Researcher: The target is a YlxR domain-containing protein from Corynebacterium.

Target sequence: MSEGTCTSVPSQGPVRTCIASRRTLPVQRLLRCVAVRDGDGADATVRVVPDPRRRLPGRGAWITPTVEAYETAVQRRAFARALHVPADADTQLVLEHIGAAKEKETDY

Starting binder: SNYYYLLRRVRRTIRRLKRAVKNRDYEEARNYALLLQRYLQQTKSERIADIIMEALQDYQDYVYDKLEQ

Predicted structure:
């Protein structure tokens, strides 16, 4: 019957499960991230990039946009697992986005 | 709750979720995903949580949005 203590709210719009907190939340409270392959072949580098407008194609990983959630996700290799990419994929752009958004919401 | 007991329930529920998705029964798939989310909230095991998260990440489009189609 119930979705447990955090009850999924049927009146909310689309939801996703956060890779860090493991809670299902409205997409407005999450940051979508996608993998971008740079280069060709097996040696291509992989970066995880923020997709705040939810426009980039492909598989998405959804994360609460806090430094704590980011650090948890890196520690657990959650980006790699969710996006099916190597554990050494570069996630720095996600952290930079979270930091910039937190500091510049009123001015930018 | 017993780790072994919960793990068996989780594995069975994941198999049923996968079958429902393969059969394009998205309402049934949602019911199994909701059950997995309940197990996820209750487990203290990181291993069981990782198993559940993998399944949910593989199927979240089928579980949360595809019913609109």
């Amino acid at each position: 019957m119930s979705e447990g203590t955090c009850t999924s709210v049927p009146s909310q719009g689309p939801v996703r499960t956060c890779i860090a907190s493991r809670r299902t939340l409205p997409v407005q409270r999450l940051l979508r991230c996608v993998a971008v392959r740079d280069g060709d072949g097996a040696d291509a580098t992989v970066r995880v990039v923020p997709d705040p407008r939810r426009r980039l194609p492909g598989r998405g990983a959804w994360i609460t946009p806090t430094v704590e959630a980011y650090e948890t996700a890196v520690q657990r290799r959650a980006f790699a697992r969710a996006l099916h990419v190597p554990a050494d994929a570069d996630t720095q752009l996600v952290l930079e986005h979270i930091g910039a958004a937190k500091e510049k919401e009123t001015d930018y | 709750s017993n780790y072994y007991y919960l793990l068996r329930r989780v594995r069975r529920t994941i198999r049923r979720l996968k079958r429902a998705v393969k059969n394009r029964d998205y309402e049934e798939a949602r019911n199994y995903a909701l059950l997995l989310q309940r197990y996820l909230q209750q487990t203290k095991s990181e291993r069981i949580a990782d198993i559940i998260m993998e399944a949910l990440q593989d199927y979240q489009d089928y579980v949360y949005d595809k019913l609109e189609q």

Modeller: Every structure and binding outcome here comes from computation rather than experiment.

Researcher: The first trial changes the binder's Q to N at position 41. Q41, in helix 2, has no steady target contact. What happens?

Modeller: Predicted binding is essentially unchanged, so the starting design remains the running best. N41 only grazes target R22. Binder Q57 loses its hydrogen bond to the target's T17 backbone, apparently at little cost.

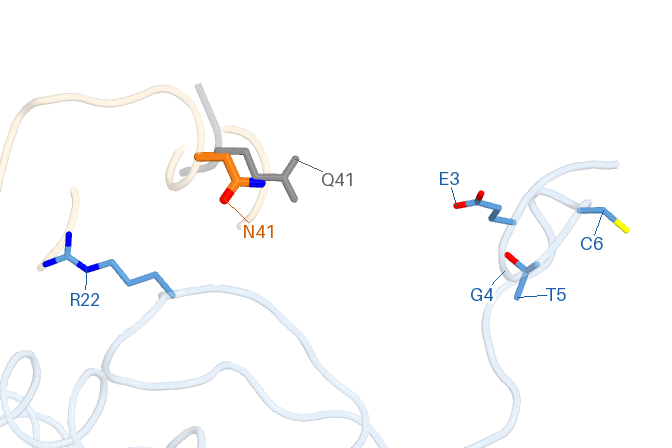
Q to N at position 41, with the old side chain gray, the new one orange and target residues, including E3 and R22, blue. Dashes in these pictures mark polar contacts in a single prediction; the discussion ignores those that don't recur across predictions.

Researcher: Next come Q to H at position 37, E to S at 54 and D to E at 65. Q37 hydrogen-bonds to target T24, E54 brushes target R81 and H84, and D65 forms a salt bridge with target R16.

Modeller: Predicted binding is greatly reduced, and the binder cannot be placed reliably. Disrupted polar contacts may contribute, but no single mutation can be blamed.

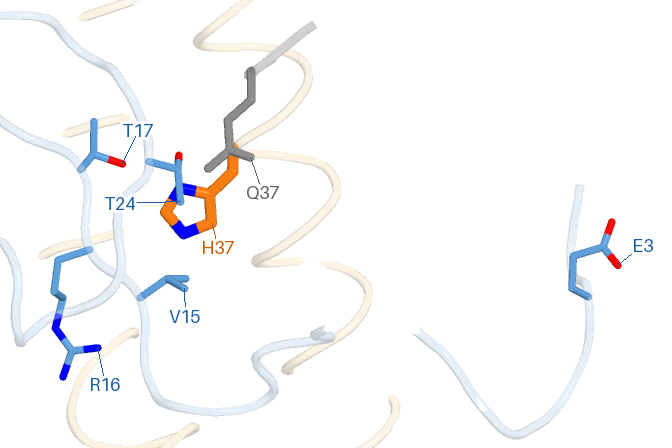
Q to H at position 37, with target V15, T17 and T24.

Researcher: What about L to Y at position 34, Q to K at 37 and M to D at 53? On the target, L34 rests against E3, Q37 bonds to T24, and M53 lies against T17 and R22.

Modeller: This is expected to be a much weaker binder, with no dependable pose. Putting a short, charged side chain where methionine packs could be costly, though that change is not isolated.

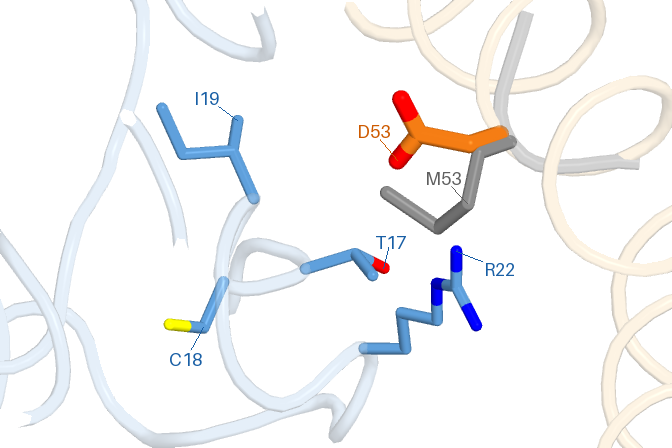
M to D at position 53, laid onto the earlier pose, with target T17, I19 and R22.

Researcher: Now Q to N at position 57, Y to W at 64 and D to Q at 65, all in helix 3. Q57 contacts target A82 and the T17 backbone, Y64 touches target V15, and D65 pairs with target R16.

Modeller: Together they are predicted to weaken binding. The binder shifts: W64 meets target G13 and P14, N57 only skims R16 and T17, and Q65 has no steady partner. Binder Q37 also loses its hydrogen bond. The new packing probably cannot repay the lost polar contacts.

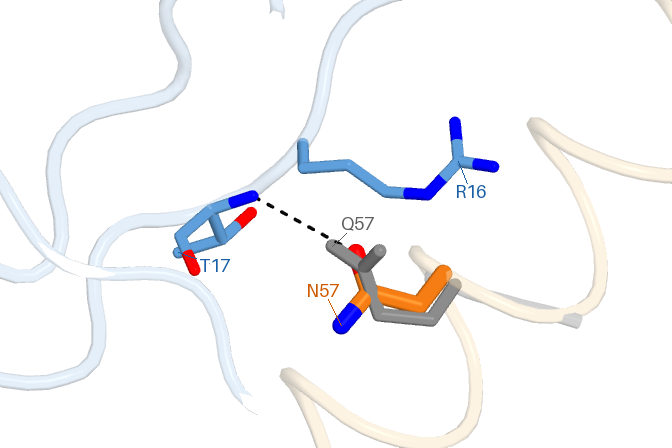
Q to N at position 57, the old binder laid onto the new pose, with target R16 and T17.

Researcher: And D to Y at position 50, Q to M at 60 and D to Q at 65? D50 forms salt bridges with target R22 and R81, while Q60 and D65 contact target R16.

Modeller: The set is predicted to destabilize the complex severely, leaving its geometry uncertain. Removing acids that face arginines is a plausible cause.

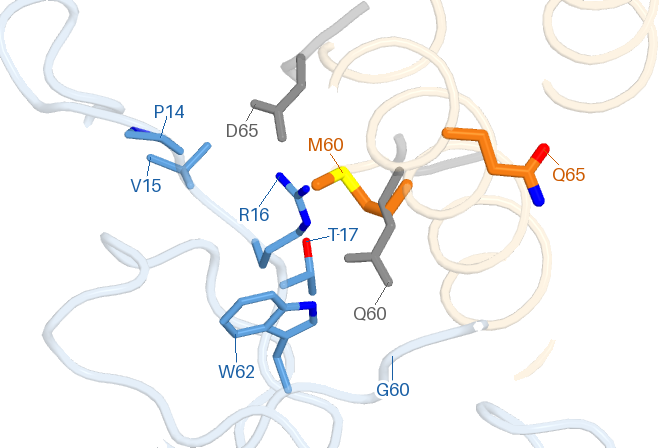
Q to M at position 60 and D to Q at 65, laid onto the earlier pose, with target V15, R16 and T17.

Researcher: Next is E to Y at position 46, in helix 3. E46 forms salt bridges with target R22 and R76.

Modeller: Predicted binding is improved, and this becomes the running best. Y46 lies against target R76 and the binder shifts. Its T43 backbone now hydrogen-bonds to target R22, E54 pairs with target R59, and Q57 switches from the target's T17 backbone to that of G60. Binder D65 loses its salt bridge. The gain may owe more to this rearrangement than to the ring itself.

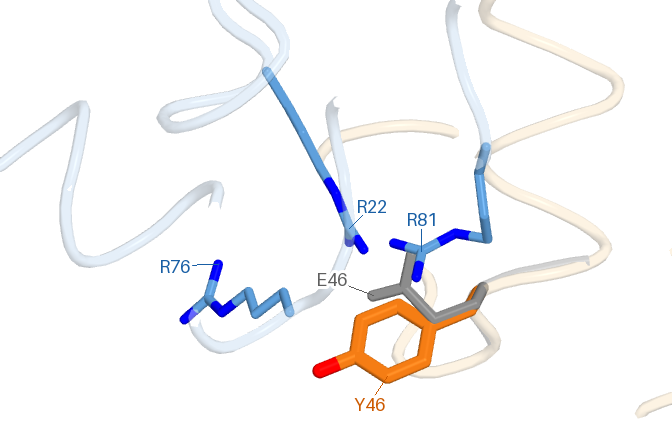
E to Y at position 46, the old binder laid onto the new pose, with target R22, R76 and R81.

Researcher: On that design, take Q to F at position 37, T to I at 43 and D to N at 50. Q37 bonds to target T24, the loop residue T43 to target R22, and D50 pairs with target R81.

Modeller: These are predicted to be strongly deleterious, and no trustworthy pose emerges. Phenylalanine cannot keep glutamine's hydrogen bond, nor asparagine the salt bridge, and either loss could matter.

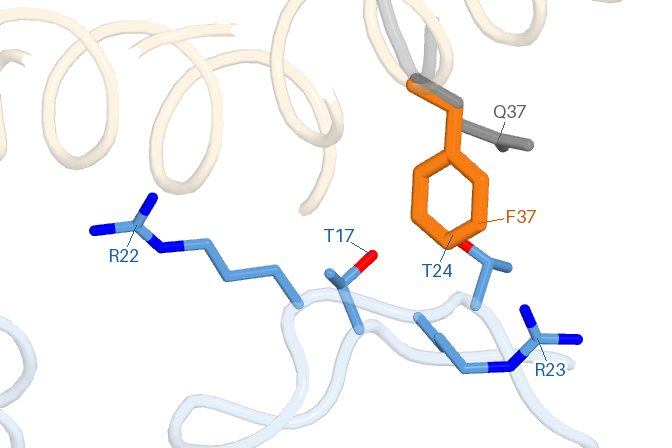
Q to F at position 37, laid onto the earlier pose, with target T17, R22 and T24.

Researcher: What of Q to H at position 57 alone? Q57 hydrogen-bonds to the target's G60 backbone.

Modeller: Predicted binding is sharply reduced, with no reliable placement. In this background, the rigid ring may be unable to reproduce glutamine's bonding geometry.

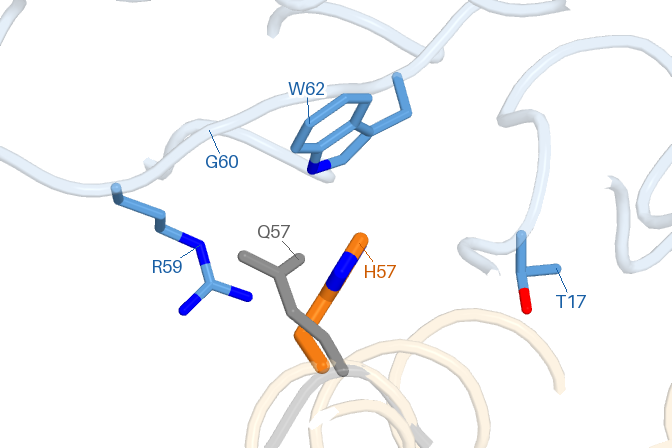
Q to H at position 57, laid onto the earlier pose, with target R59 and G60.

Researcher: And Q to N at position 57, starting from that same G60 contact?

Modeller: It is predicted to weaken binding greatly. N57 sits against target A82, probably too short to reach G60. The shifted binder gains contacts with target T17 through Q37 and L56, and with R22 through D50, but loses its T43 hydrogen bond and the packing of Y46 and D50 against target R76 and R81.

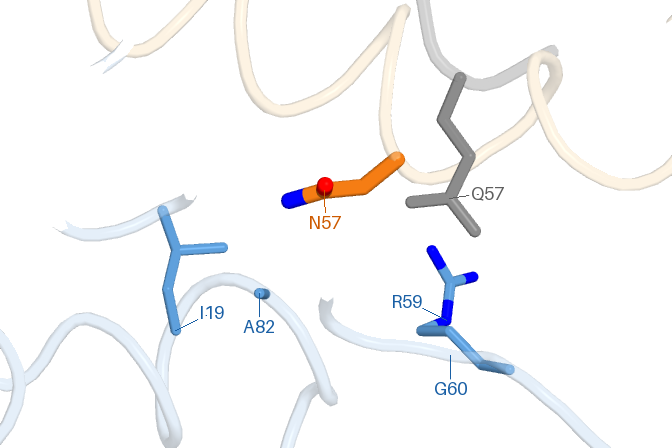
Q to N at position 57, with target R59, G60 and A82.

Researcher: Then R to E at position 24, E to K at 54 and Q to N at 69. Binder loop residues R24 and Q69 lack steady contacts, while E54 pairs with target R59 and hydrogen-bonds to H84.

Modeller: A far weaker binder is expected, its pose unresolved. Repulsion between K54 and target R59 seems likely, though the loop mutations may contribute.

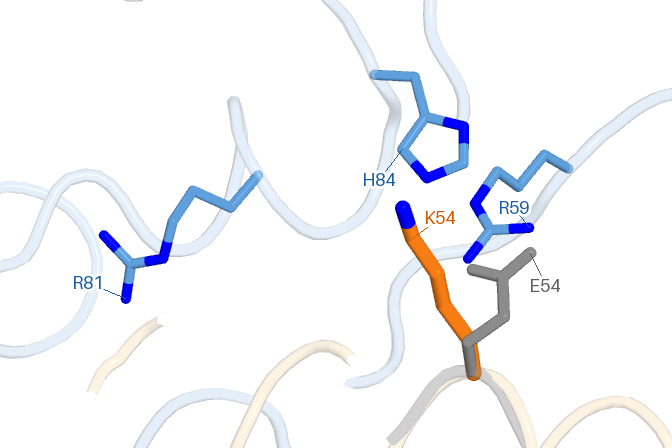
E to K at position 54, laid onto the earlier pose, with target R59, R81 and H84.

Researcher: How about Y to F at position 26, R to Y at 30 and Y to K at 64? Only Y64 has steady contacts, covering target P10, G13, P14 and V15 and bonding to the S8 backbone.

Modeller: Predicted binding is heavily reduced, and the new contacts are uncertain. Lysine probably makes a poor substitute for a broad ring on this largely nonpolar stretch, but it is not tried alone.

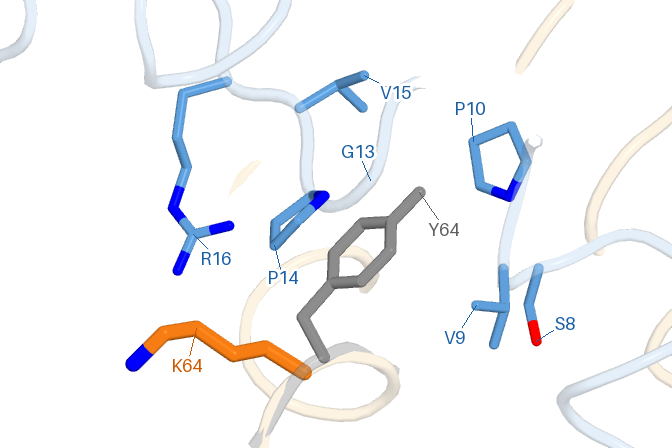
Y to K at position 64, laid onto the earlier pose, with target S8, P10, P14 and V15.

Researcher: Next, Q to E at position 60. Q60 leans on target R16 and hydrogen-bonds to T17.

Modeller: The mutation is predicted to be deleterious. E60 adds a bond to the target's T17 backbone, and binder D50, Q57 and D61 gain contacts as the pose moves. However, binder T43, Y46 and M53 lose contacts with target R22, R76 and I19 respectively, which may outweigh those gains.

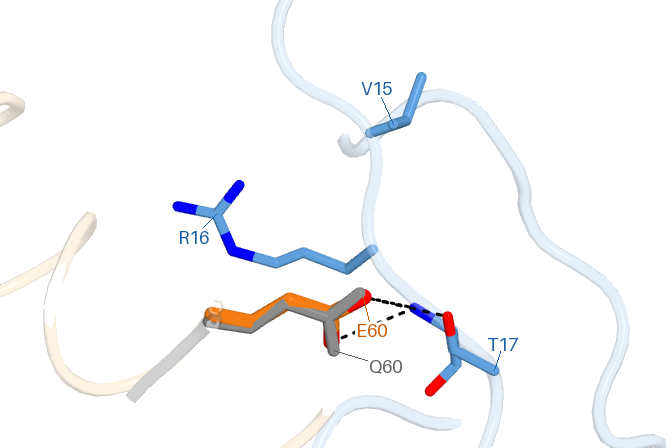
Q to E at position 60, the old binder laid onto the new pose, with target V15, R16 and T17.

Researcher: Now Y to E at position 46, Q to H at 57 and Q to E at 60. On the target, Y46 touches R76, Q57 the G60 backbone, and Q60 both R16 and T17.

Modeller: The combination is predicted to strengthen binding and becomes the running best. E46 regains its salt bridges with target R22 and R76. H57 bonds to the target's G60 backbone, and both rests against and hydrogen-bonds to R59. E60 bonds to target T17's side chain and backbone, and through its own backbone to R16. The pose shifts, costing binder T43 its bond and Y64 its contact with target G13.

H57 and E60 are each predicted to be deleterious alone, so their effects depend on context. Perhaps the three residues suit one shared pose.

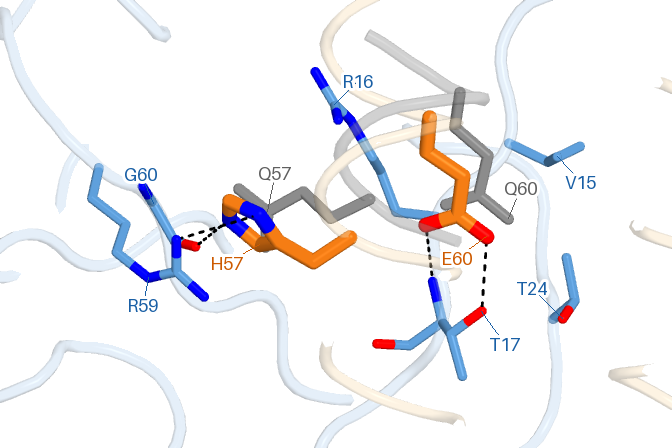
Q to E at position 60 and Q to H at 57, with target R16, T17, R59 and G60.

Researcher: From there, consider V to L at position 21, R to Y at 30 and K to E at 66. None of the old residues steadily touches the target.

Modeller: Predicted binding is reduced. The replacements make no steady contact either. Binder E46 loses its salt bridge with target R76, but the contacts do not explain why.

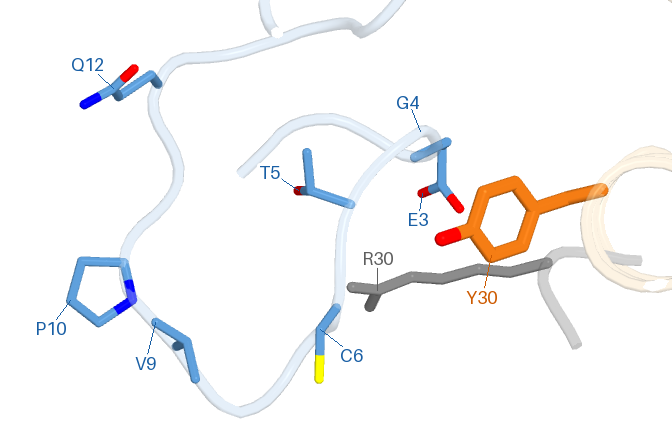
R to Y at position 30, with target E3, V9, P10 and Q12.

Researcher: What about L to Y at position 40, in helix 2? L40 rests against target R22.

Modeller: It is predicted to destabilize the complex. Y40 touches target T17 and R22, bonding to R22 through its own backbone, and binder Q41, T43 and E46 gain contacts in a shifted pose. But binder M53 comes away from T17 and R22, suggesting that the larger ring displaces more valuable packing.

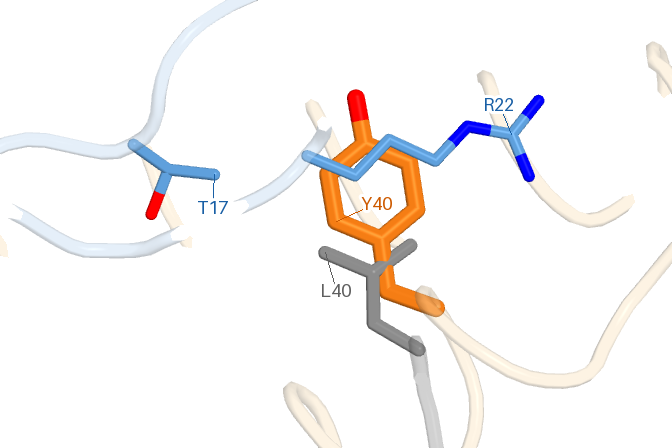
L to Y at position 40, with target T17 and R22.

Researcher: And L to M at position 6, R to Y at 30 and Y to F at 62, all without steady target contacts?

Modeller: These are predicted to be roughly neutral and are not kept. Y30 reaches target P10 while binder E46 loses target R76, changes that may offset each other.

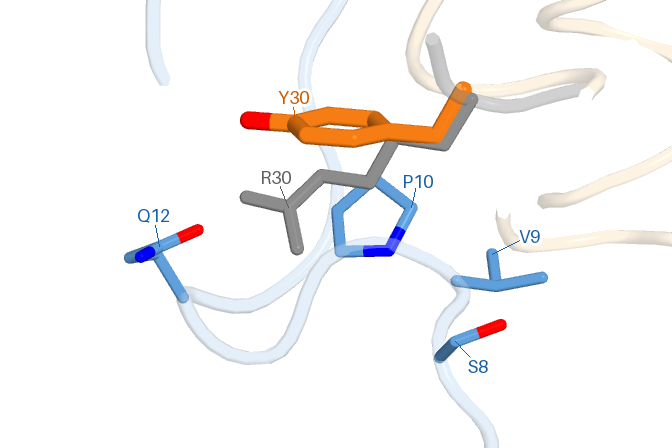
R to Y at position 30, with target S8, V9, P10 and Q12.

Researcher: Next is Q to M at position 37. Q37 now lies against target T24.

Modeller: This is expected to be a much weaker binder. M37 touches target V15 as well as T24, but binder E46 loses its salt bridge with target R76, and E60 a hydrogen bond to target T17. Glutamine may support the nearby polar network, though the contacts hardly explain so large an effect.

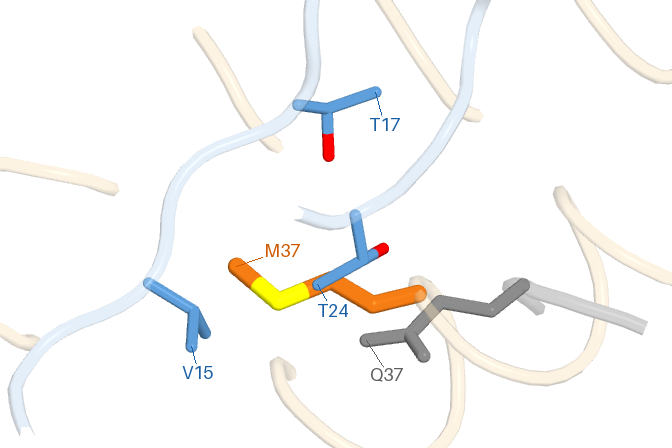
Q to M at position 37, with target V15, T17 and T24.

Researcher: Which design is best overall?

Modeller: The one with Q to H at position 57 and Q to E at 60, and the original E46 restored. Its predicted binding is greatly improved over the start, and its interface is modelled with confidence.

Final binder: SNYYYLLRRVRRTIRRLKRAVKNRDYEEARNYALLLQRYLQQTKSERIADIIMEALHDYEDYVYDKLEQ

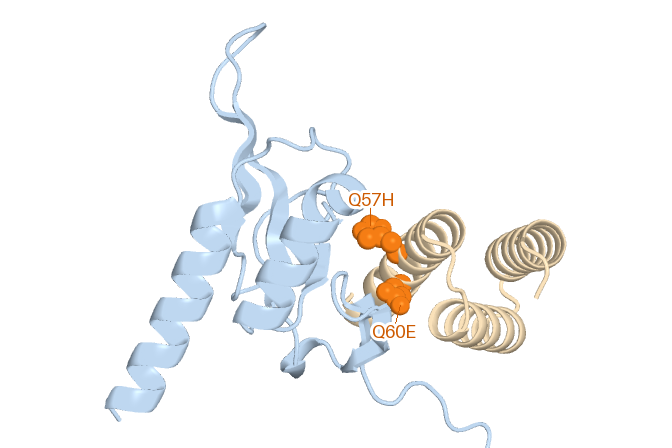
The final complex, with the target pale blue, the binder pale orange and side chains that differ from the start as orange spheres.

Researcher: What does this target want from a binder?

Modeller: The predictions favor acids along helix 3 facing the target's arginines: E46 for R22 and R76, D50 for R81, E54 for R59, and D61 for R16. Tyrosine can also serve at 46, in a different pose. Hydrophobic M53 covers target T17, I19 and R22, and aromatic Y64 covers P14 to R16. Binder H57 and E60 hydrogen-bond to the target's backbone and are favored together, alongside E46. From helix 2, Q37 meets target T24, while L40 and Q41 meet R22.

The predictions disfavor asparagine at 57, methionine at 37, tyrosine at 40, and H57 or E60 added singly alongside Y46. Less certainly, since the mutations come in groups, they also disfavor removing the acids at 50 and 54 or putting charges at 53 and 64.